# Mutating a minibinder against a DeoR/GlpR regulator

The binder covers two patches on a DeoR/GlpR transcriptional regulator from Rhodospirillales. One, near the target's N-terminus, offers leucine side chains beside a loop with exposed backbone. The other, further along the chain, is a largely nonpolar surface edged by histidines and charged residues.

Target sequence: MGRSAAKKHQRQERIVEALRSNTALRIGELAEALGVSGETIRRDLAELDQSGSVSRTYGGAVARTITSEPVWSVRHTEYRSERTQIAKGAFSLVTPGDIIFLETGSTMMHFAELLAAEAERLTVITSGLAVALAVAQNPKITVHVCPGLLDLHEASVTGAETEHFLQRYNANLAFVGSTGITGEGLYESHPGIGAIKRTMLSRAKRRVALLDHSKFGQASLMVACPLNEVDVLVSDRRPDGELAQALERAGVEILV

Starting binder, 89 residues: SKRKKRSGGGGSEDDIELDRLWDSIEFKLRILIKLLEESDNDSDRQDFNLRMVKAALRWMENAEALPTAAQVALFQAIVNHVADELLAQ

Co-folded model of the target and the binder:
């Protein structure tokens, strides 16, 4: 990394540090806090903002312009095709009128975005804060957010109240992710998330795991559930070897 | 997104501060999106954070009601958490 890139990186770190306050962020206040000119801040922010800083004001009293799709340009929204393929596979299992559980997670967010864009008449029950925000964009989706203890790292609610809440429902499908899958089952690295996963799977008619191929053969902290508690694996690739044999023995349908 | 103009009244000073903080949070979220998209980190954690920040921003853009204090606090906490994770990498 050249000196120019290292200096830009250091300045961007100071900008990120400034974001962490609970106070409103204005260019003048940010410049003062960082000990740089307002023009320097504006250059760094313009470089960060594809729509251009000229169309915005940071003074607090200025009316916001209409914004619709500047955030997801083709270059900036180019997706990881594995997760998009998985989201499409998961979507094919959903029928209008379904009640579905959605877990938190990266792959789940891709599915949530597709549901937000395309779903009809759907009830979503989720422990995931980010998932809830995504699906709530679609007024045709009724969203229930679980109560409980919020873990911001996972952007998920966990705990006994969460499990109790989920137990009130019978869902048509549960969609869960995993940190890995082997012949022993689905893995989870967070015990609280693992408990929620087990509860969702126990209360759904069809139990669907969403995993890309990088998770095949990967073990982590704990086995959250055995393979025989999963009905469908949706993935970007068909498993092979010992994993494929274990899935077949457990009766898991593979959707690619 | 469009928000309804607030009526004046005894609570207008608190509403003005909440609105100012809300607009600042939208700005902070856009900064975070840019930093996350420009990062070479392609981990599941980073992708999740990018998607979460995008979902939060879209929710704010589509909101018709004035922000509540709880909404401001929650969305600022999202900003703080993602910023903390960026600084740690």
């Amino acid at each position: 990394m050249g000196r120019s890139a290292a200096k830009k990186h250091q300045r961007q770190e100071r900008i990120v540090e400034a974001l962490r306050s609970n106070t409103a962020l204005r260019i003048g206040e940010l410049a003062e806090a960082l000990g740089v000119s307002g023009e320097t801040i504006r250059r760094d922010l313009a470089e960060l903002d594809q729509s251009g800083s000229v169309s915005r004001t940071y003074g607090g009293a200025v009316a916001r312009t209409i914004t619709s799709e500047p955030v997801w340009s083709v270059r900036h929204t180019e997706y990881r095709s594995e997760r998009t393929q998985i989201a499409k596979g998961a979507f094919s299992l959903v029928t209008p009128g379904d009640i579905i559980f959605l877990e938190t997670g990266s792959t789940m967010m891709h599915f949530a975005e597709l549901l937000a864009a395309e779903a009809e008449r759907l009830t979503v029950i989720t422990s995931g804060l980010a998932v809830a925000l995504a699906v709530a964009q679609n007024p045709k989706i009724t969203v229930h957010v679980c109560p409980g203890l919020l873990d911001l790292h996972e952007a998920s609610v966990t705990g006994a109240e969460t499990e109790h809440f989920l137990q009130r429902y019978n869902a048509n499908l549960a969609f869960v992710g995993s940190t890995g899958i082997t012949g022993e089952g689905l893995y989870e690295s967070h015990p609280g998330i693992g408990a929620i996963k087990r509860t969702m799977l126990s209360r759904a008619k069809r139990r669907v795991a969403l995993l890309d191929h990088s998770k095949f053969g990967q073990a982590s902290l704990m086995v959250a559930c055995p393979l025989n508690e999963v009905d469908v694996l949706v993935s970007d690739r068909r498993p092979d070897g010992e994993l494929a044999q274990a899935l077949e023995r457990a009766g898991v349908e593979i959707l690619v | 997104s469009k928000r309804k103009k607030r009526s004046g009244g005894g609570g207008s000073e608190d509403d003005i501060e909440l609105d100012r903080l809300w607009d600042s949070i939208e700005f902070k979220l856009r900064i975070l999106i840019k930093l996350l998209e420009e990062s070479d980190n392609d981990s599941d954690r980073q992708d999740f954070n990018l998607r979460m920040v995008k979902a939060a921003l879209r929710w704010m853009e589509n909101a018709e009601a004035l922000p509540t204090a709880a909404q401001v606090a929650l969305f600022q906490a999202i900003v703080n958490h993602v910023a903390d994770e960026l600084l740690a990498q």

Binder helix 1 lies against target L19, L25 and L45. Helix 2 covers target M109, A130 and L133, while helix 3 spans both patches. All structures and outcomes here are computed rather than measured, with each effect judged by comparing predicted interfaces.

## The central helix and its neighbours

In round 1, introducing M52Y/L66A into the binder greatly increases its predicted affinity. On helix 2, M52 meets only target A130, whereas Y52 also reaches L129 and A155. Loop position 66 has no lasting contact in either form. The binder resettles, and its R51 gains a hydrogen bond to target H110 while a few other contacts lapse. The broad ring plausibly covers this nonpolar patch better, though the mutations are not tested separately. Both carry forward in the current lead.

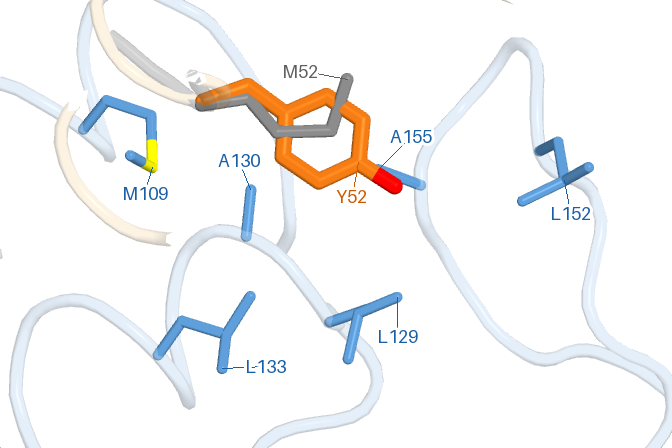
M52Y, with the old side chain in gray, the new one in orange, and target residues including L129, A130 and A155 in blue. Dashes in these pictures mark polar contacts in a single prediction; the description keeps to bonds found in a majority of the models.

With E26M/Q46F in round 2, the modelled complex seems about as tightly bound as the current lead. Neither position 26 on helix 1 nor position 46 on helix 2 engages the target before or after, so the added hydrophobic surface apparently finds no partner. The pair is dropped.

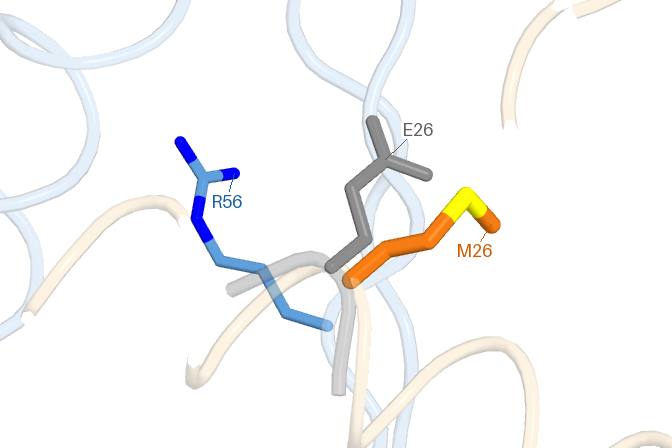
E26M, shown with target R56.

## Helix 1 and the N-terminal patch

Round 3 tests L21D/F27W and gives approximate parity in predicted affinity. Aspartate gives up the contact that binder L21 makes with target T23 and A24. Tryptophan rests on target L45, where F27 lies against L25 and L30. The binder moves and loses some hydrogen bonds to the target backbone, and the contacts do not explain why this costs so little. The lead stands.

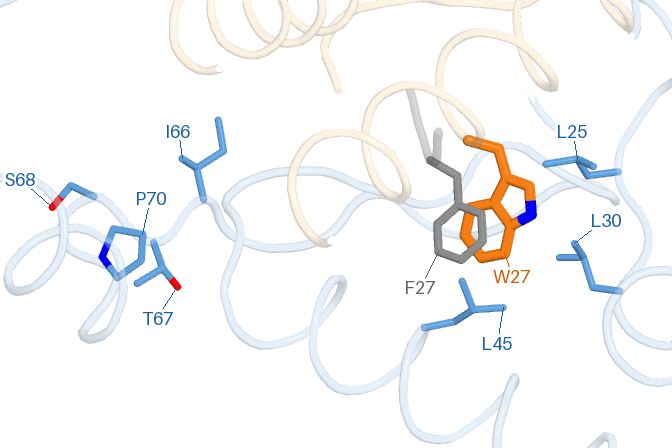
F27W among target L25, L30 and L45.

Round 4 alters the binder by E26Y/L50N, and its predicted grip stays much as it was. Tyrosine at 26 finds no partner either, and asparagine on helix 2 removes only a glancing contact with target Y79. Neither mutation is kept.

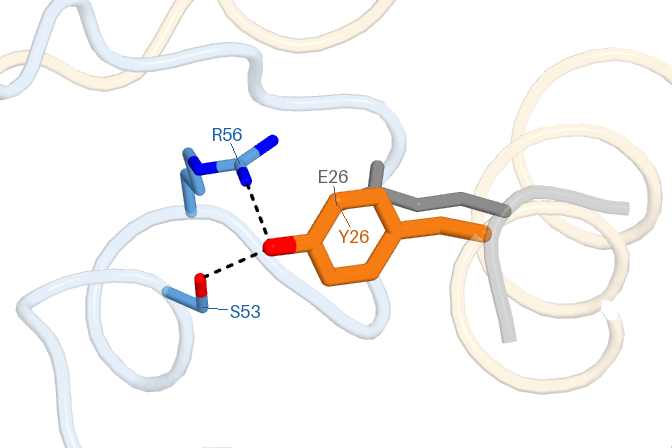
E26Y, shown with target S53 and R56.

In round 5, introducing S24Q/Q76S leaves predicted affinity essentially unchanged. Binder S24 hydrogen-bonds to the backbone of target L25, and Q76, on helix 3, to that of L19 and S21. These bonds disappear: Q24 lies against target Y58, and the short S76 only grazes N22. New packing elsewhere, including binder K34 on target W72, may compensate. The lead is retained.

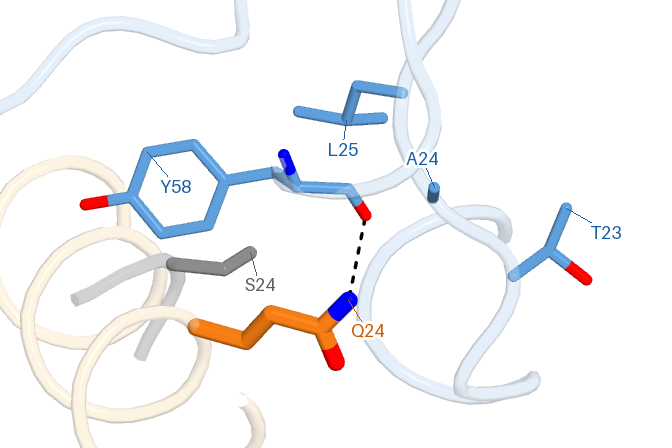
S24Q with target A24, L25 and Y58.

With E37K/R45E in round 6, the modelled complex seems more loosely bound. On helix 1, K37 trades contact with target H76 for a salt bridge to E69. On helix 2, R45 lies against target H153 and hydrogen-bonds to its backbone, but E45 hardly reaches it. Glutamate is shorter and cannot donate to a backbone carbonyl, which may explain the decline. However, the binder also moves and loses bonds to target S21 and T23, and either charge reversal could be responsible. Both are discarded.

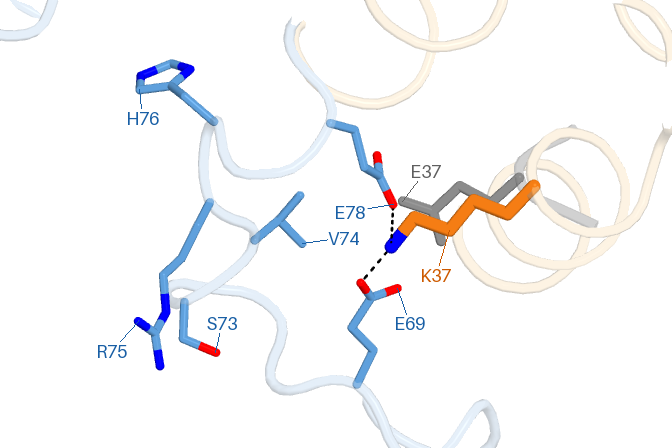
E37K with target E69, S73 and H76.

The round 7 variant, R20E/F27L, comes out roughly level in predicted affinity. Binder position 20 skims target A24 with either charge. L27 keeps the contact with target L25 and exchanges L30 for L45, suggesting that an aliphatic side chain can serve among these leucines. The current lead stays.

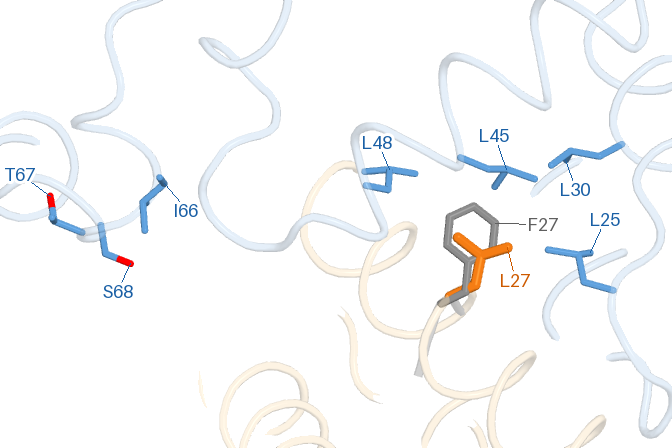
F27L among target L25, L30 and L45.

Round 8 brings in K28L/L86F, and the computed grip holds about steady. Binder K28 hydrogen-bonds to the backbone of target L19, S21 and T23. Leucine cannot, and keeps only the packing against L19. On helix 3, F86 brushes target V16. The lost bonds have no evident net cost, perhaps because burying a lysine carries its own penalty. The pair is set aside.

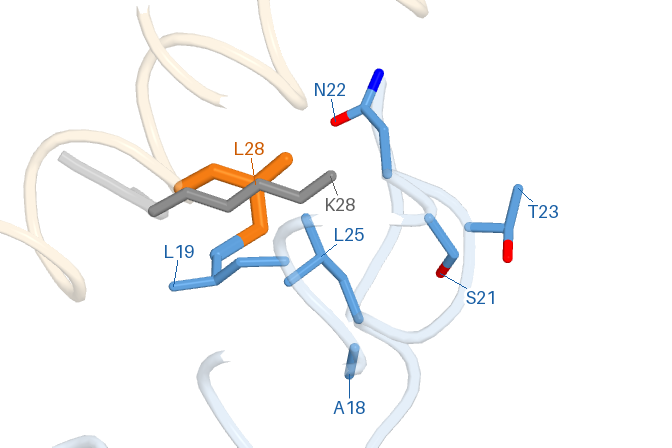
K28L with target L19, S21, T23 and L25.

## The rim and the leucine-rich surface

Introducing R30N/I33L in round 9 makes little difference to predicted affinity. Neither helix 1 residue has a persistent partner in the current lead. Although the binder repositions, N30 only just reaches target G59 and L33 stays free. Neither carries forward.

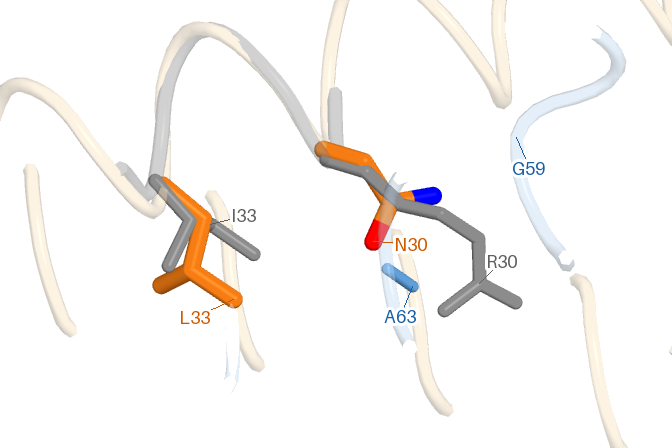
R30N/I33L with target G59 and A63, the old binder overlaid on the new pose.

With R3D/S43W in round 10, the complex is predicted to be about as tight as before. Both positions lie in binder loops, and position 3 remains unengaged. W43 gains packing against target Y79 and R80 that serine lacks, but neighbouring binder D44 loses its salt bridge to target K215. These changes may offset one another, and the lead is unchanged.

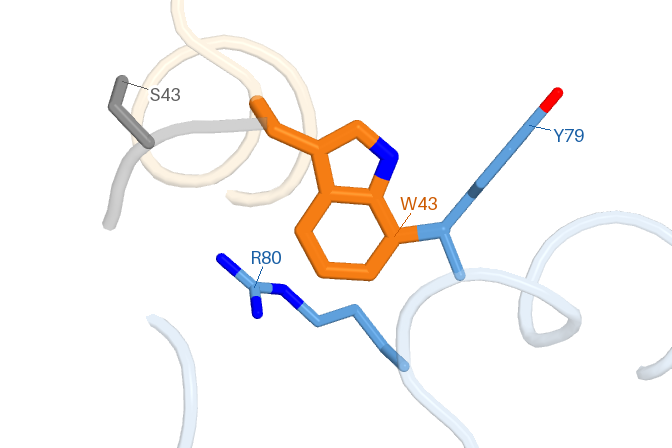
S43W beside target Y79 and R80.

Round 11, R20W/E26Q, yields near parity in predicted affinity. W20 covers target T23 and A24 more fully than arginine does, while Q26 contacts nothing consistently. Binder Q76 meanwhile loses its hold on target S21 and N22, so the larger ring seems to accompany a redistribution of contacts along this loop. The variant is not adopted.

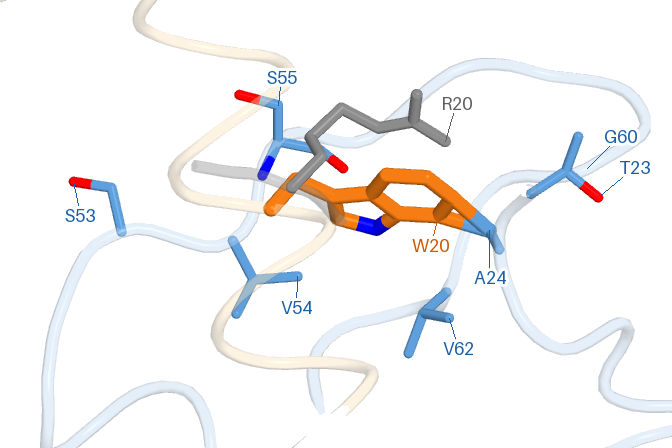
R20W with target residues including T23 and A24.

Round 12 alters the binder by F27L/K54R, and its predicted grip tightens. L27 sits against target L25, I27 and L45, in place of phenylalanine's contacts with L25 and L30. Position 54 on helix 2 has no stable partner as lysine or arginine. A better fit of the branched leucine is a reasonable inference, but F27L gave no gain alongside R20E in round 7. R20E may have masked a benefit, or K54R may help indirectly. Both F27L and K54R join the current lead.

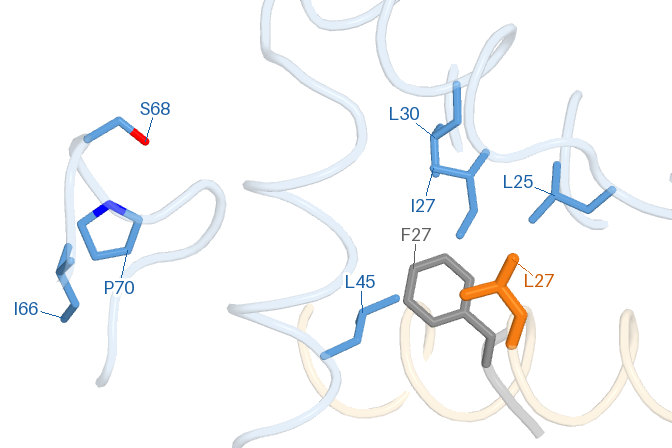
F27L among target L25, I27, L30 and L45.

## The far end of helix 1

In round 13, introducing K34A/E61F leaves expected affinity about the same. Binder K34 hydrogen-bonds to the backbone of target D44 and lies along L45, L48 and W72, whereas alanine retains only L48. On helix 2, F61 makes new contacts with target S68, E69 and P70. A loss at one site may balance a gain at the other. The lead stands.

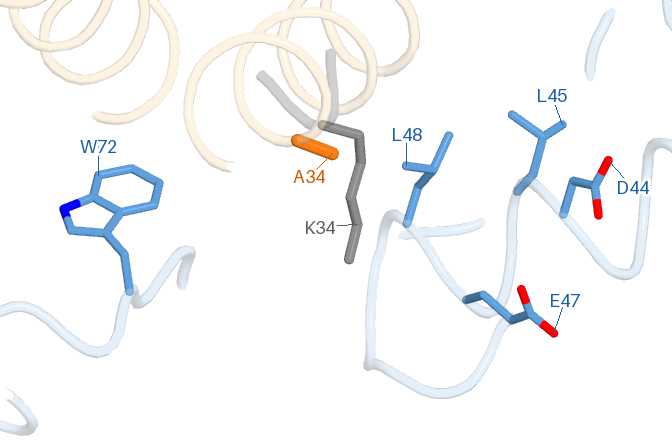
K34A with target D44, L45, L48 and W72.

With L35M/Q76F in round 14, the modelled complex seems no tighter or looser. M35 keeps leucine's contact with target I15 and adds Q12. F76 replaces a hydrogen bond to the target L19 backbone with packing against N22 and T23. As in round 5, the glutamine appears replaceable. The mutations are not kept.

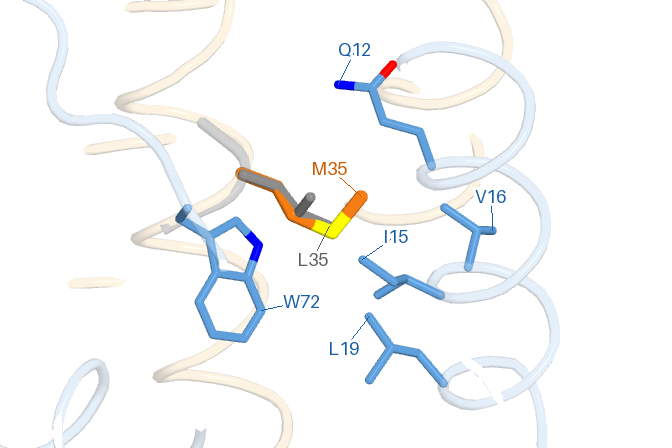
L35M with target Q12, I15 and V16.

The round 15 variant, R20Q/L32E, shows a loss of predicted affinity. Binder R20 rests on target A24 and L32 on target L19, and neither replacement keeps its contact. The binder is displaced, with its L21 and S24 also losing contacts along target T23 to L25. Position 20 tolerated glutamate and tryptophan earlier, so the likelier cause is a carboxylate replacing leucine beside a nonpolar side chain, though L32E is not tested alone. The pair is rejected.

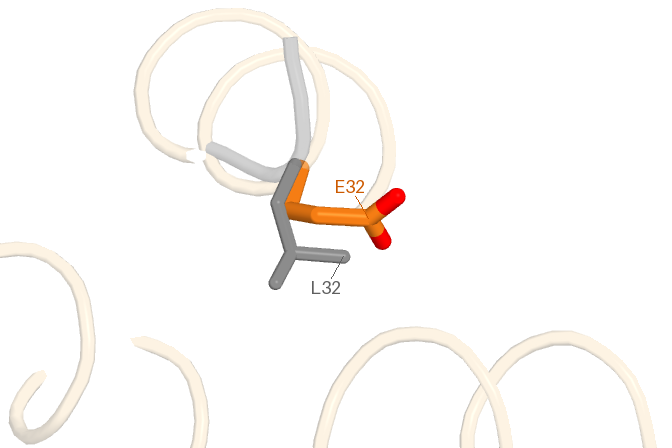
L32E, with the old binder overlaid on the new pose and no target residue near enough to draw.

## The whole interface

The best design is the round 12 lead, F27L/M52Y/K54R/L66A, which is predicted to bind far better than the start and has a confidently modelled interface.

Final binder: SKRKKRSGGGGSEDDIELDRLWDSIELKLRILIKLLEESDNDSDRQDFNLRYVRAALRWMENAEAAPTAAQVALFQAIVNHVADELLAQ

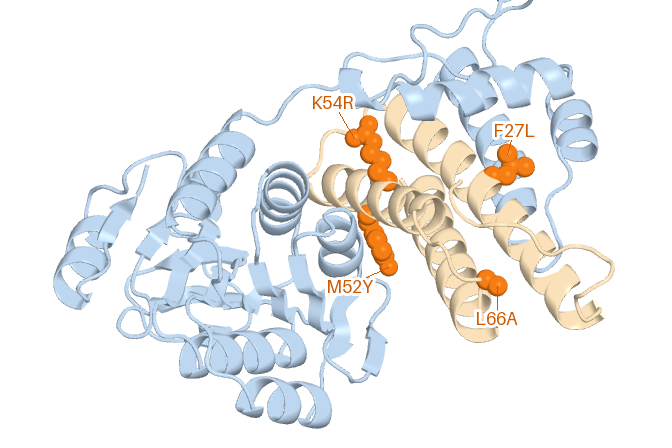
The final complex, with the target in pale blue, the binder in pale orange and the mutated side chains as orange spheres.

The predictions favor nonpolar coverage of both patches. On helix 1, that means aliphatic residues at binder 27, 31 and 32 against target L19, L25, I27 and L45. On helix 2, it means aromatics at 48 and 52 over target A130 and A155, with W59 against L133. L27 and Y52 each arrived with a second mutation, and the case for I31, F48 and W59 rests on contacts alone.

Around these patches, the favored model pairs complementary charges: binder D44 and D47 with target R83, binder R51 with target E113, and binder D84 with target R20. It also keeps a long hydrogen-bond donor at binder 45 for the backbone of target H153.

The predictions argue against acidic residues at binder 32 and 45, each part of a pair that weakened modelled binding. They show no clear reward for extra bulk at positions that miss the target, such as 26 and 46, or for new rim contacts that come with losses elsewhere.